Side-chain swaps in a minibinder against a CheY-like receiver domain

The target is a CheY chemotaxis protein, or CheY-like receiver domain, from Bacteroidota.

Target sequence: MSVNGPIILIDDDADDLYLIRNIMADLNIENELRSFENGHQALDYLLVTVEKPLIIICDINMPLMNGIELRDTIDDNPYLKKKAIPFIFLSTSSNRSLIEQAYGSTIQGFYKKEHNYETFRTHINLIINYWKECLHPNNF

Starting binder: PTEKEKIEEIIKRIRFIRAFSRDLKIDLKEKAEDLDTEFTRQDAIDYVDEILKLANEIKEILKQ

Folding the sequences together gives this model.
Amino acid sequence: MSVNGPIILIDDDADDLYLIRNIMADLNIENELRSFENGHQALDYLLVTVEKPLIIICDINMPLMNGIELRDTIDDNPYLKKKAIPFIFLSTSSNRSLIEQAYGSTIQGFYKKEHNYETFRTHINLIINYWKECLHPNNF
Amino acid sequence: PTEKEKIEEIIKRIRFIRAFSRDLKIDLKEKAEDLDTEFTRQDAIDYVDEILKLANEIKEILKQ
Repeated sequence: MSVNGPIILIDDDADDLYLIRNIMADLNIENELRSFENGHQALDYLLVTVEKPLIIICDINMPLMNGIELRDTIDDNPYLKKKAIPFIFLSTSSNRSLIEQAYGSTIQGFYKKEHNYETFRTHINLIINYWKECLHPNNF
Repeated sequence: PTEKEKIEEIIKRIRFIRAFSRDLKIDLKEKAEDLDTEFTRQDAIDYVDEILKLANEIKEILKQ
């Protein structure tokens, strides 16, 4: 059921969102894409949606509410935590301190954005297919 | 392709250049701040190579 659910993209840069949407279209990923430019918009959606998202793919470096703050907010909310939606960071930064901070709480992965379209396309394809096939509570 | 379609393909590539340029800038700023990063000189070159490829594609569209 969740394998056909929407993919949640959270990134404050409209050009990053555009790039990722183009990659997903190029891959023929048929899941609905729900794009949000900040953590608050994503939280508002998650609190009211009846959809069962496949995955949350979130940038870390966002103004107002960064990706780590968003993940922590979800983990602290019993309603949202119960949904058990996989939460993945897709980050511009390979800063070790930031990576260690991200792994200080529950996440399902930390991936660096790739330096070119074709490599990025390959990595997005791997991430999406992994989570569609994963035995995760959200997929039951 | 129509003139409108060519313009749309150019604007698409400009948006991709902006995305990769922003990522390169972030990585370079972290390196300049002496943060412990996995970012290498080769990574920077790879970003620039992608930007050059996109820019060359724009130029080829304009020549049509």

Every structure and every effect on binding described here comes from computation, not from experiment.

1. We begin in the binder's loop with Glu38→Gly, which is predicted to impair binding severely. Glu38 forms a salt bridge with the target's Arg96, and its backbone hydrogen-bonds to the target's Ser94. The mutant has no reliable docked structure. Glycine removes the charge and probably loosens the loop as well. The starting design remains our incumbent, the best so far.

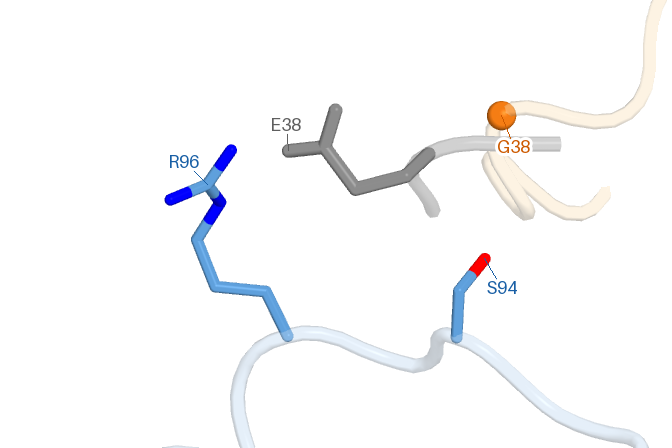
Glu38→Gly near the target's Ser94 and Arg96, with the old side chain gray, the new one orange and target residues blue. Only one of the repeated predictions is pictured each time, with dashes for its possible hydrogen bonds; some don't hold up in repeat predictions, and the text doesn't count them.

2. In the binder's first helix, Phe16→Ile is computed to be unfavorable, so we keep phenylalanine. Its ring lies against the target's Tyr18, Leu19, Asn22 and Tyr117, whereas isoleucine reaches only the first two. Being hydrophobic is apparently not enough here; the side chain also needs reach.

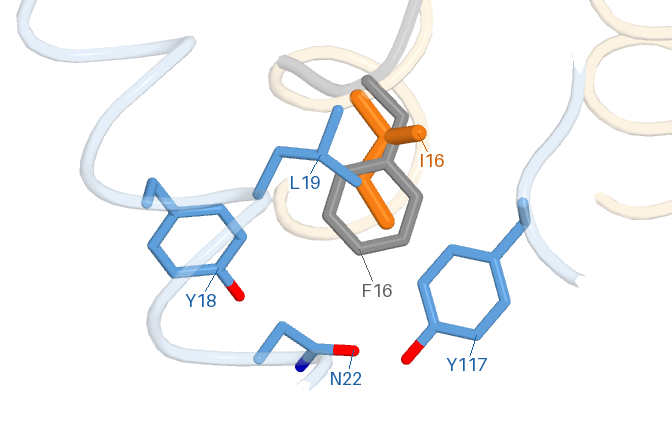
Phe16→Ile with the target's Tyr18, Leu19, Asn22 and Tyr117.

3. Lys12→Ser in the first helix and Asp36→Glu in the loop are together predicted to be strongly deleterious. Lys12 rests on the target's Tyr18, while Asp36 holds the target's Arg96 through packing, a salt bridge and a hydrogen bond between backbones. The mutant cannot be placed with confidence. Serine may be too short or glutamate too long, and we keep neither.

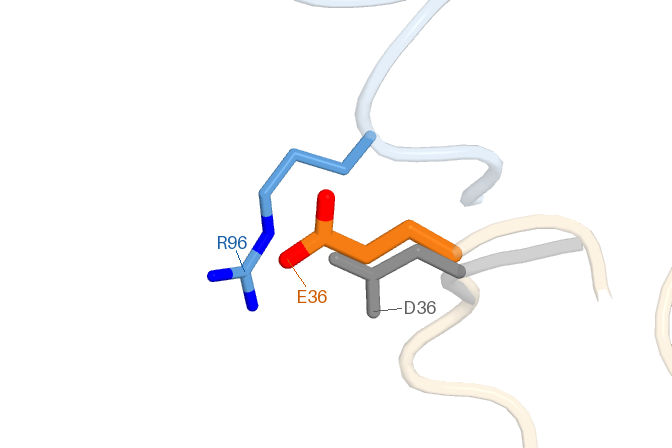
Asp36→Glu beside the target's Arg96, with the mutant overlaid on the incumbent's pose.

4. Next we pair Ala19→Asn in the first helix with Glu50→Val in the second, and the computed result is highly unfavorable. Ala19 fits against the target's Asp15 and Leu19. Glu50 touches the target's Asn116 and hydrogen-bonds to the backbone of Tyr117, which a valine side chain cannot do. Asparagine, meanwhile, brings a polar group toward a leucine. With no trustworthy model of the complex, either swap could be responsible, and both are dropped.

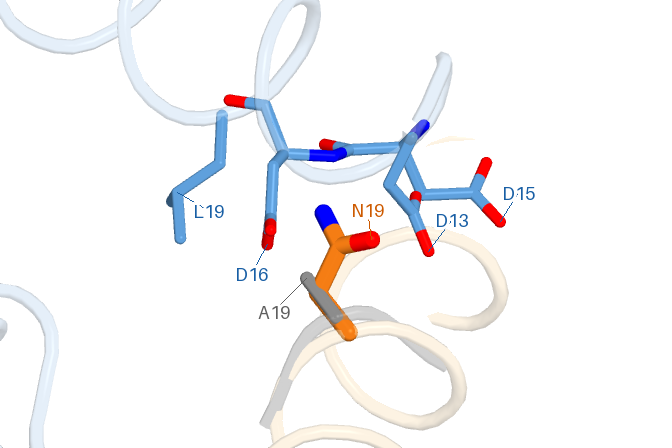
Ala19→Asn, overlaid on the incumbent's pose, among the target's Asp13, Asp15, Asp16 and Leu19.

5. Arg22→His, in the first helix, is predicted to impair binding greatly. Although it sits near the target's positive Lys113, Arg22 forms salt bridges with the target's Asp12, Asp13 and Asp16. Histidine is shorter and mostly uncharged, which plausibly explains why the mutant finds no convincing way to dock. Arginine stays.

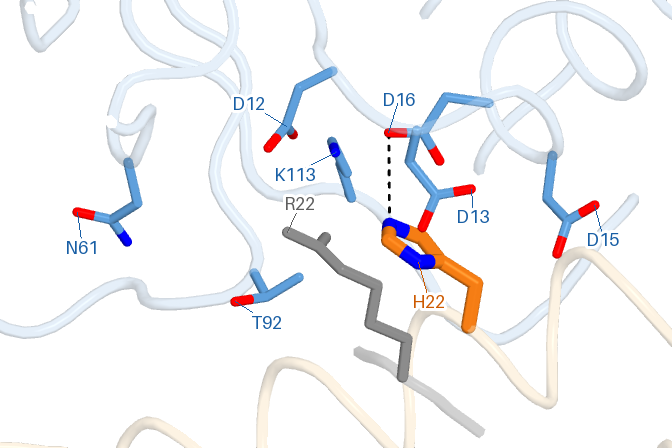
Arg22→His with target residues including Asp12, Asp13, Asp16 and Lys113.

6. Combining Arg22→Leu with Leu35→Phe is also computed to be very unfavorable, and the incumbent stands. Again the binding geometry is uncertain. Leucine offers the target's aspartates no countercharge, which fits the histidine result. But Leu35, in the binder's loop, leans on the target's Asn95, and a bulkier ring there may contribute.

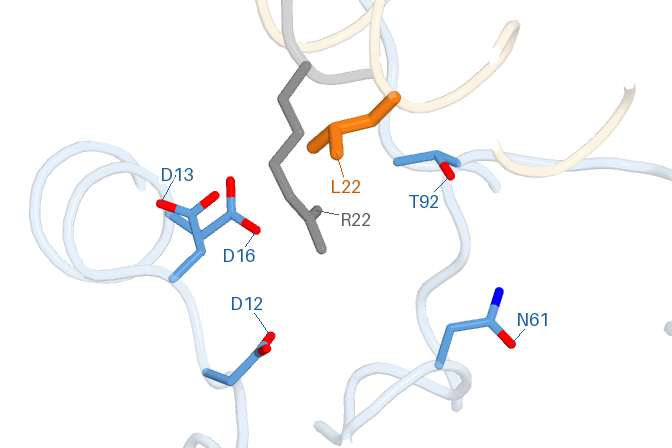
Arg22→Leu with target residues including Asp12, Asp13 and Asp16.

7. Two neighboring swaps in the first helix, Ile26→Glu and Asp27→Asn, are predicted to improve binding. Ile26 packs against the target's Thr92, which Glu26 only grazes. Asp27 has a salt bridge to the target's Lys112; Asn27 instead hydrogen-bonds to the backbone of Thr92. The binder's Glu30 gains packing on the target's Ser93, and its Thr37 a hydrogen bond to Ser94, though its Arg22 lets go of Asp12 and Asp16. A better polar fit to this target loop may outweigh the lost salt bridges. We cannot divide the credit, and both swaps enter the new incumbent.

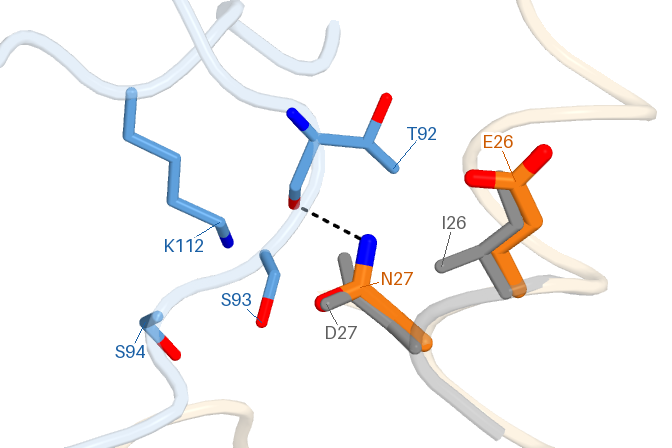
Ile26→Glu and Asp27→Asn with the target's Thr92, Ser93, Ser94 and Lys112.

8. On that background, Asp23→Glu with Glu26→Pro is predicted to be highly deleterious, so neither is retained. Asp23, in the first helix, hydrogen-bonds to the target's Thr92. Glu23 loses that bond and, while it reaches the target's Lys113, remains close to the like-charged Asp16. Pro26 makes no lasting contact and may distort the helix, which would fit the contacts that the binder's Glu30 and Glu38 also lose.

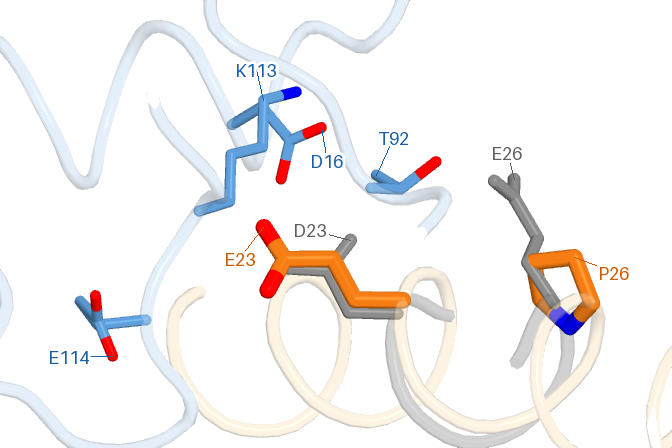
Asp23→Glu and Glu26→Pro with the target's Asp16, Thr92, Lys113 and Glu114.

9. Phe20→Tyr adds just a hydroxyl to the first helix, yet is computed to be strongly unfavorable. Phe20 nestles against the target's Leu19, His115, Asn116 and Tyr117. Tyrosine gains a hydrogen bond to the backbone of Tyr117 but packs only against Leu19 and His115, and the binder's loop rearranges its bonds to the target's Ser94. The hydroxyl probably displaces a well-seated ring. We keep phenylalanine.

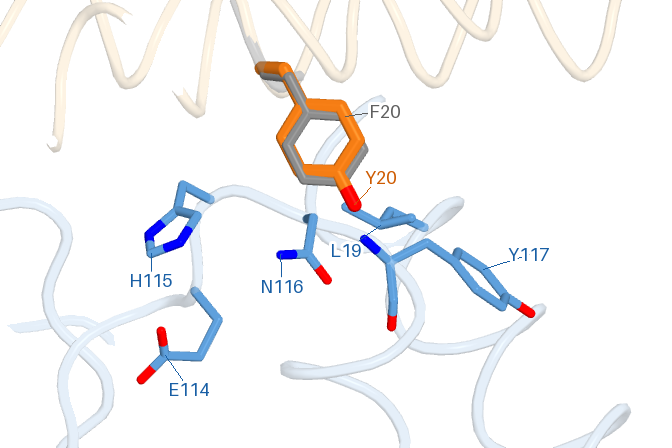
Phe20→Tyr with the target's Leu19, Glu114, His115, Asn116 and Tyr117.

10. For Phe16→Lys with Asn27→Gln, the prediction is badly impaired binding, and we discard the pair. No dependable complex emerges. Lysine puts a charge where the ring covers the target's Leu19 and two tyrosines, while glutamine lengthens the side chain bonded to the target's Thr92. The isoleucine result makes the lost ring our main suspect.

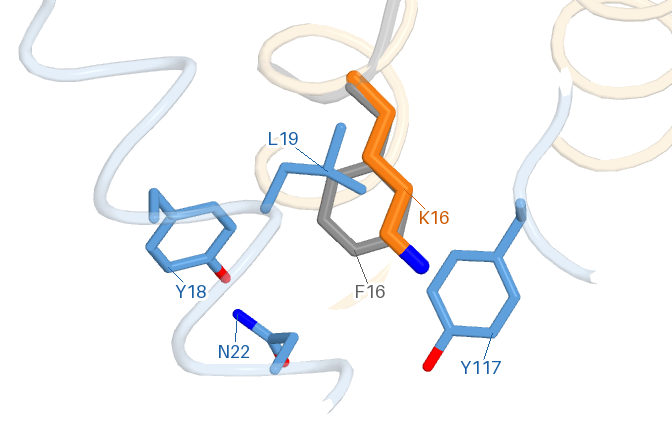
Phe16→Lys, overlaid on the incumbent's pose, with the target's Tyr18, Leu19, Asn22 and Tyr117.

11. Glu30→Met and Glu50→Leu, one swap in each helix, are jointly predicted to be very deleterious. Glu30 hydrogen-bonds to the target's Ser93, and Glu50 to the backbone of the target's Tyr117. The hydrophobic replacements are poorly equipped for those bonds, a likely reason the mutant's placement is unresolved. We cannot tell which loss matters more, and both glutamates stay.

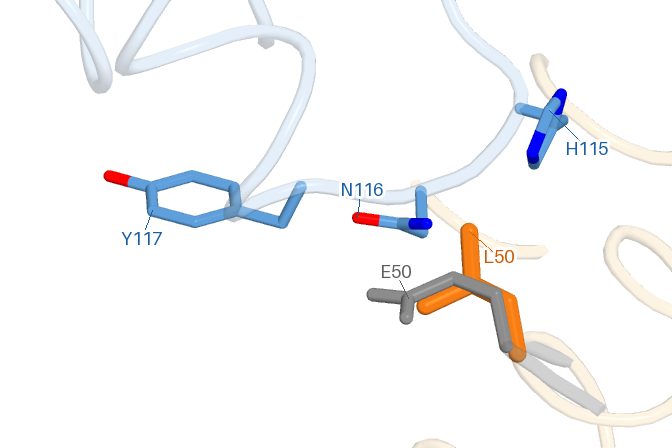
Glu50→Leu, overlaid on the incumbent's pose, with the target's His115, Asn116 and Tyr117.

12. Arg22→Lys together with Asn27→Gln is predicted to be neutral, leaving the incumbent in place. Lys22 preserves the packing and salt bridge with the target's Asp13, and Gln27 preserves the bond to the target's Thr92 backbone. Binder position 22 thus seems to need a long, positive side chain. Glutamine's apparent tolerance also points toward Lys16 as the problem in mutant 10.

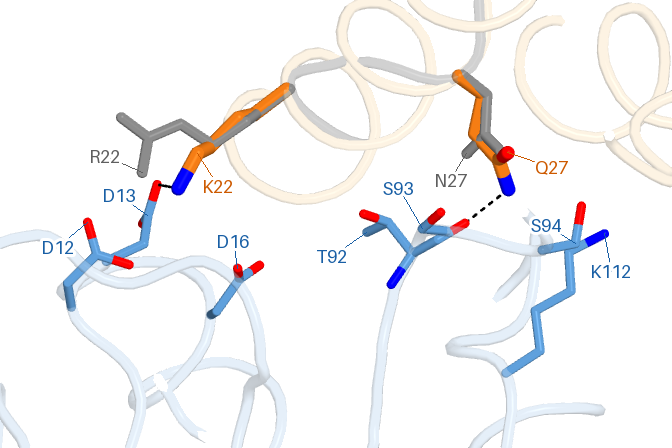
Arg22→Lys and Asn27→Gln with target residues including Asp13 and Thr92.

13. Now we take Arg15→Val and Ala19→Val, a turn apart in the first helix, and the pair is computed to be favorable. Arg15 gives up a salt bridge to the target's Asp15 and a hydrogen bond to the Ala14 backbone; Val15 simply packs against Asp15 and Tyr18. Val19 keeps alanine's contacts with the target's Asp15 and Leu19, though not Asp16. The binder's Lys12 now reaches the target's Asn22, and its Arg22 regains the bridge to Asp16. Compact side chains may let the two helices settle together more snugly. Neither valine is tested alone, and both join the incumbent.

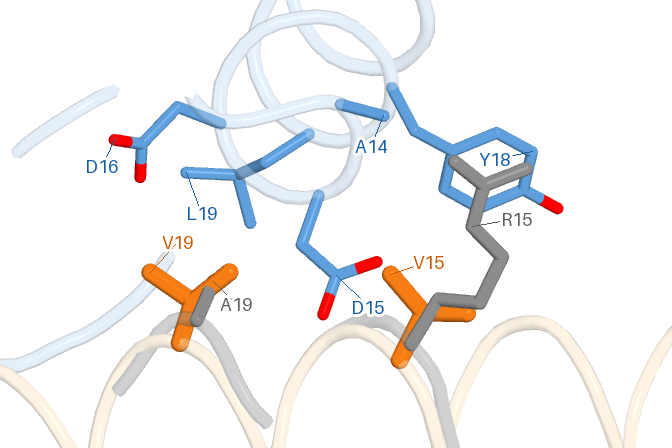
Arg15→Val and Ala19→Val with the target's Ala14, Asp15, Asp16, Tyr18 and Leu19.

14. In the second helix, Asp43→Tyr is predicted to impair binding sharply. Asp43 touches and hydrogen-bonds to the target's His115, whereas tyrosine lies against the target's Lys112. The binder's Asp36 and Thr37 also lose contacts with the target's Arg96 and Asn95, suggesting that the large ring pushes the loop away. Aspartate stays.

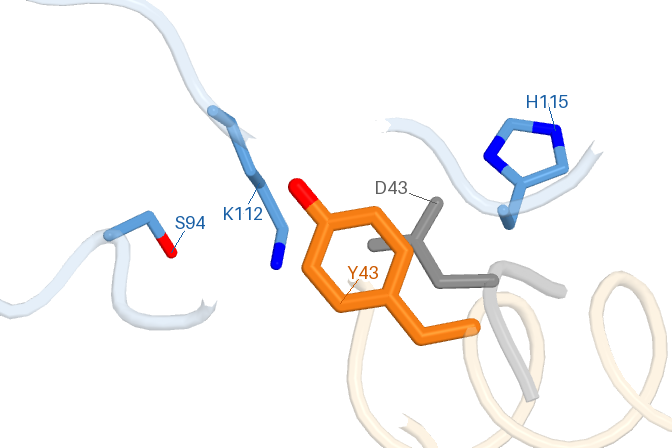
Asp43→Tyr with the target's Ser94, Lys112 and His115.

15. The first-helix pair Arg18→Phe and Arg22→Asp is computed to be very unfavorable and is set aside. Arg18 forms a salt bridge with the target's Asp15, which phenylalanine hardly contacts. Arg22 bridges to the target's Asp13 and Asp16, while Asp22 brings a negative charge up to Asp13. Both swaps plausibly spoil the match to this acidic patch.

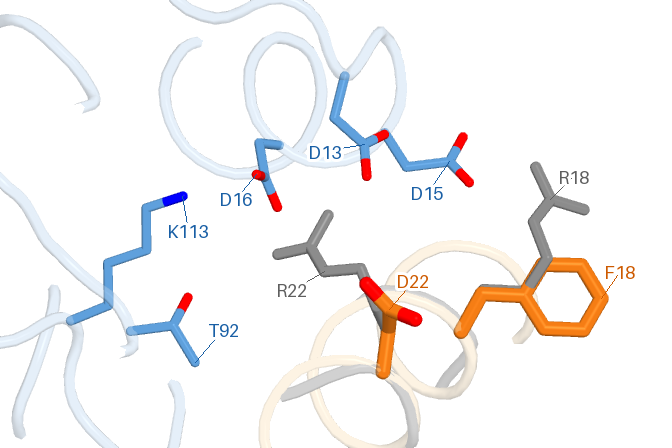
Arg18→Phe and Arg22→Asp with target residues including Asp13, Asp15 and Asp16.

16. Val15→Leu is predicted to be deleterious, so valine remains. Valine touches both Asp15 and Tyr18 on the target; leucine touches only Tyr18. Branching close to the backbone seems to suit this spot better than extra length.

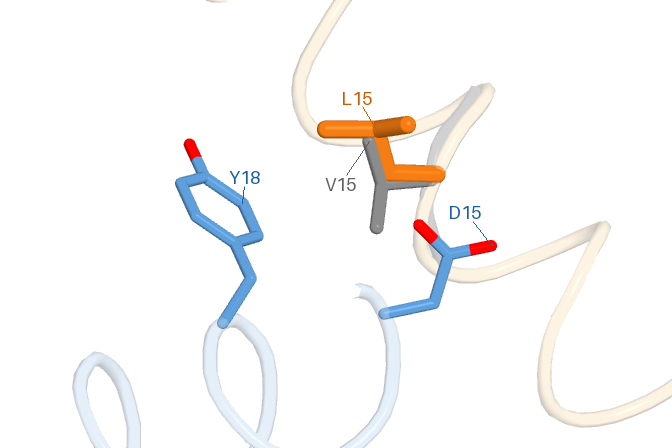
Val15→Leu with the target's Asp15 and Tyr18.

17. Asp23→Trp is predicted to be beneficial. In the incumbent, Asp23 contacts only the target's Thr92. Tryptophan spreads across the target's Asp16, Leu19, Thr92, Lys113, Glu114 and Phe120, and hydrogen-bonds to Asp16. The binder's Tyr47 also gains a bond to the target's Lys113 backbone. The indole apparently fills a space that aspartate leaves open, offering a hydrogen-bond donor to an acidic neighbor. We keep this swap.

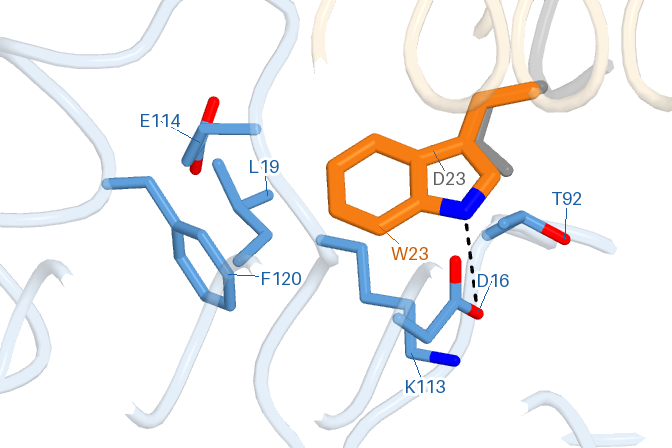
Asp23→Trp with the target's Asp16, Leu19, Thr92, Lys113, Glu114 and Phe120.

Mutant 17 is the best design overall. It carries Arg15→Val, Ala19→Val, Asp23→Trp, Ile26→Glu and Asn27 in place of Asp27. Its interface is modelled with confidence, and its predicted binding is far better than that of the starting design.

Final binder: PTEKEKIEEIIKRIVFIRVFSRWLKENLKEKAEDLDTEFTRQDAIDYVDEILKLANEIKEILKQ

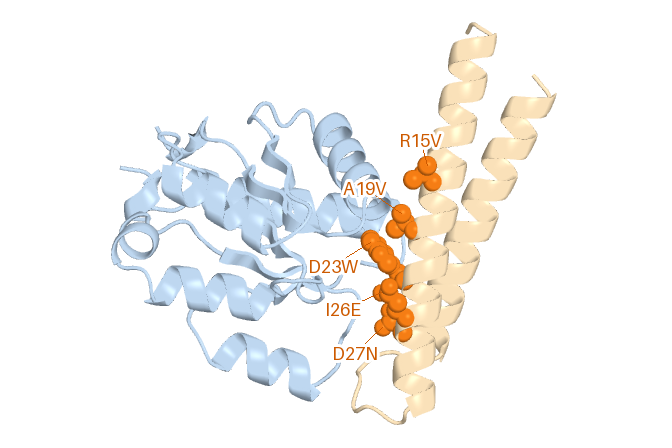
The final complex, with the target pale blue, the binder pale orange and the side chains that differ from the start as orange spheres.

So what does this target want? The predictions favor a first helix that surrounds the target's Leu19 with hydrophobic side chains: phenylalanine at binder positions 16 and 20, and tryptophan at 23. Compact valines at 15 and 19, favored as a pair, complete that face. Beside it, the target's Asp13, Asp15 and Asp16 call for positive charge, supplied by the binder's Arg18 and Arg22. Lysine appears to serve at 22 as well.

Farther out, the predictions favor polar partners. The binder's Glu26, Asn27 and Glu30 hydrogen-bond to the target's Thr92 and Ser93, and binder loop residues 36 to 38 hold the target's Ser94, Asn95 and Arg96, partly through backbone bonds. In the second helix, the binder's Asp46, Tyr47 and Glu50 meet the target's stretch from Lys113 to Tyr117.

The models argue against a smaller side chain at binder position 16, a hydroxyl at 20, leucine at 15, loss of charge at 22, glycine at 38 and a bulky ring at 43. Proline at 26 and hydrophobic residues at 30 or 50 also look risky, though those appear only in double swaps. Extra polar bonds alone do not ensure better predicted binding: both favorable pairs give up a salt bridge, and the fit of the surrounding surface seems to count for more.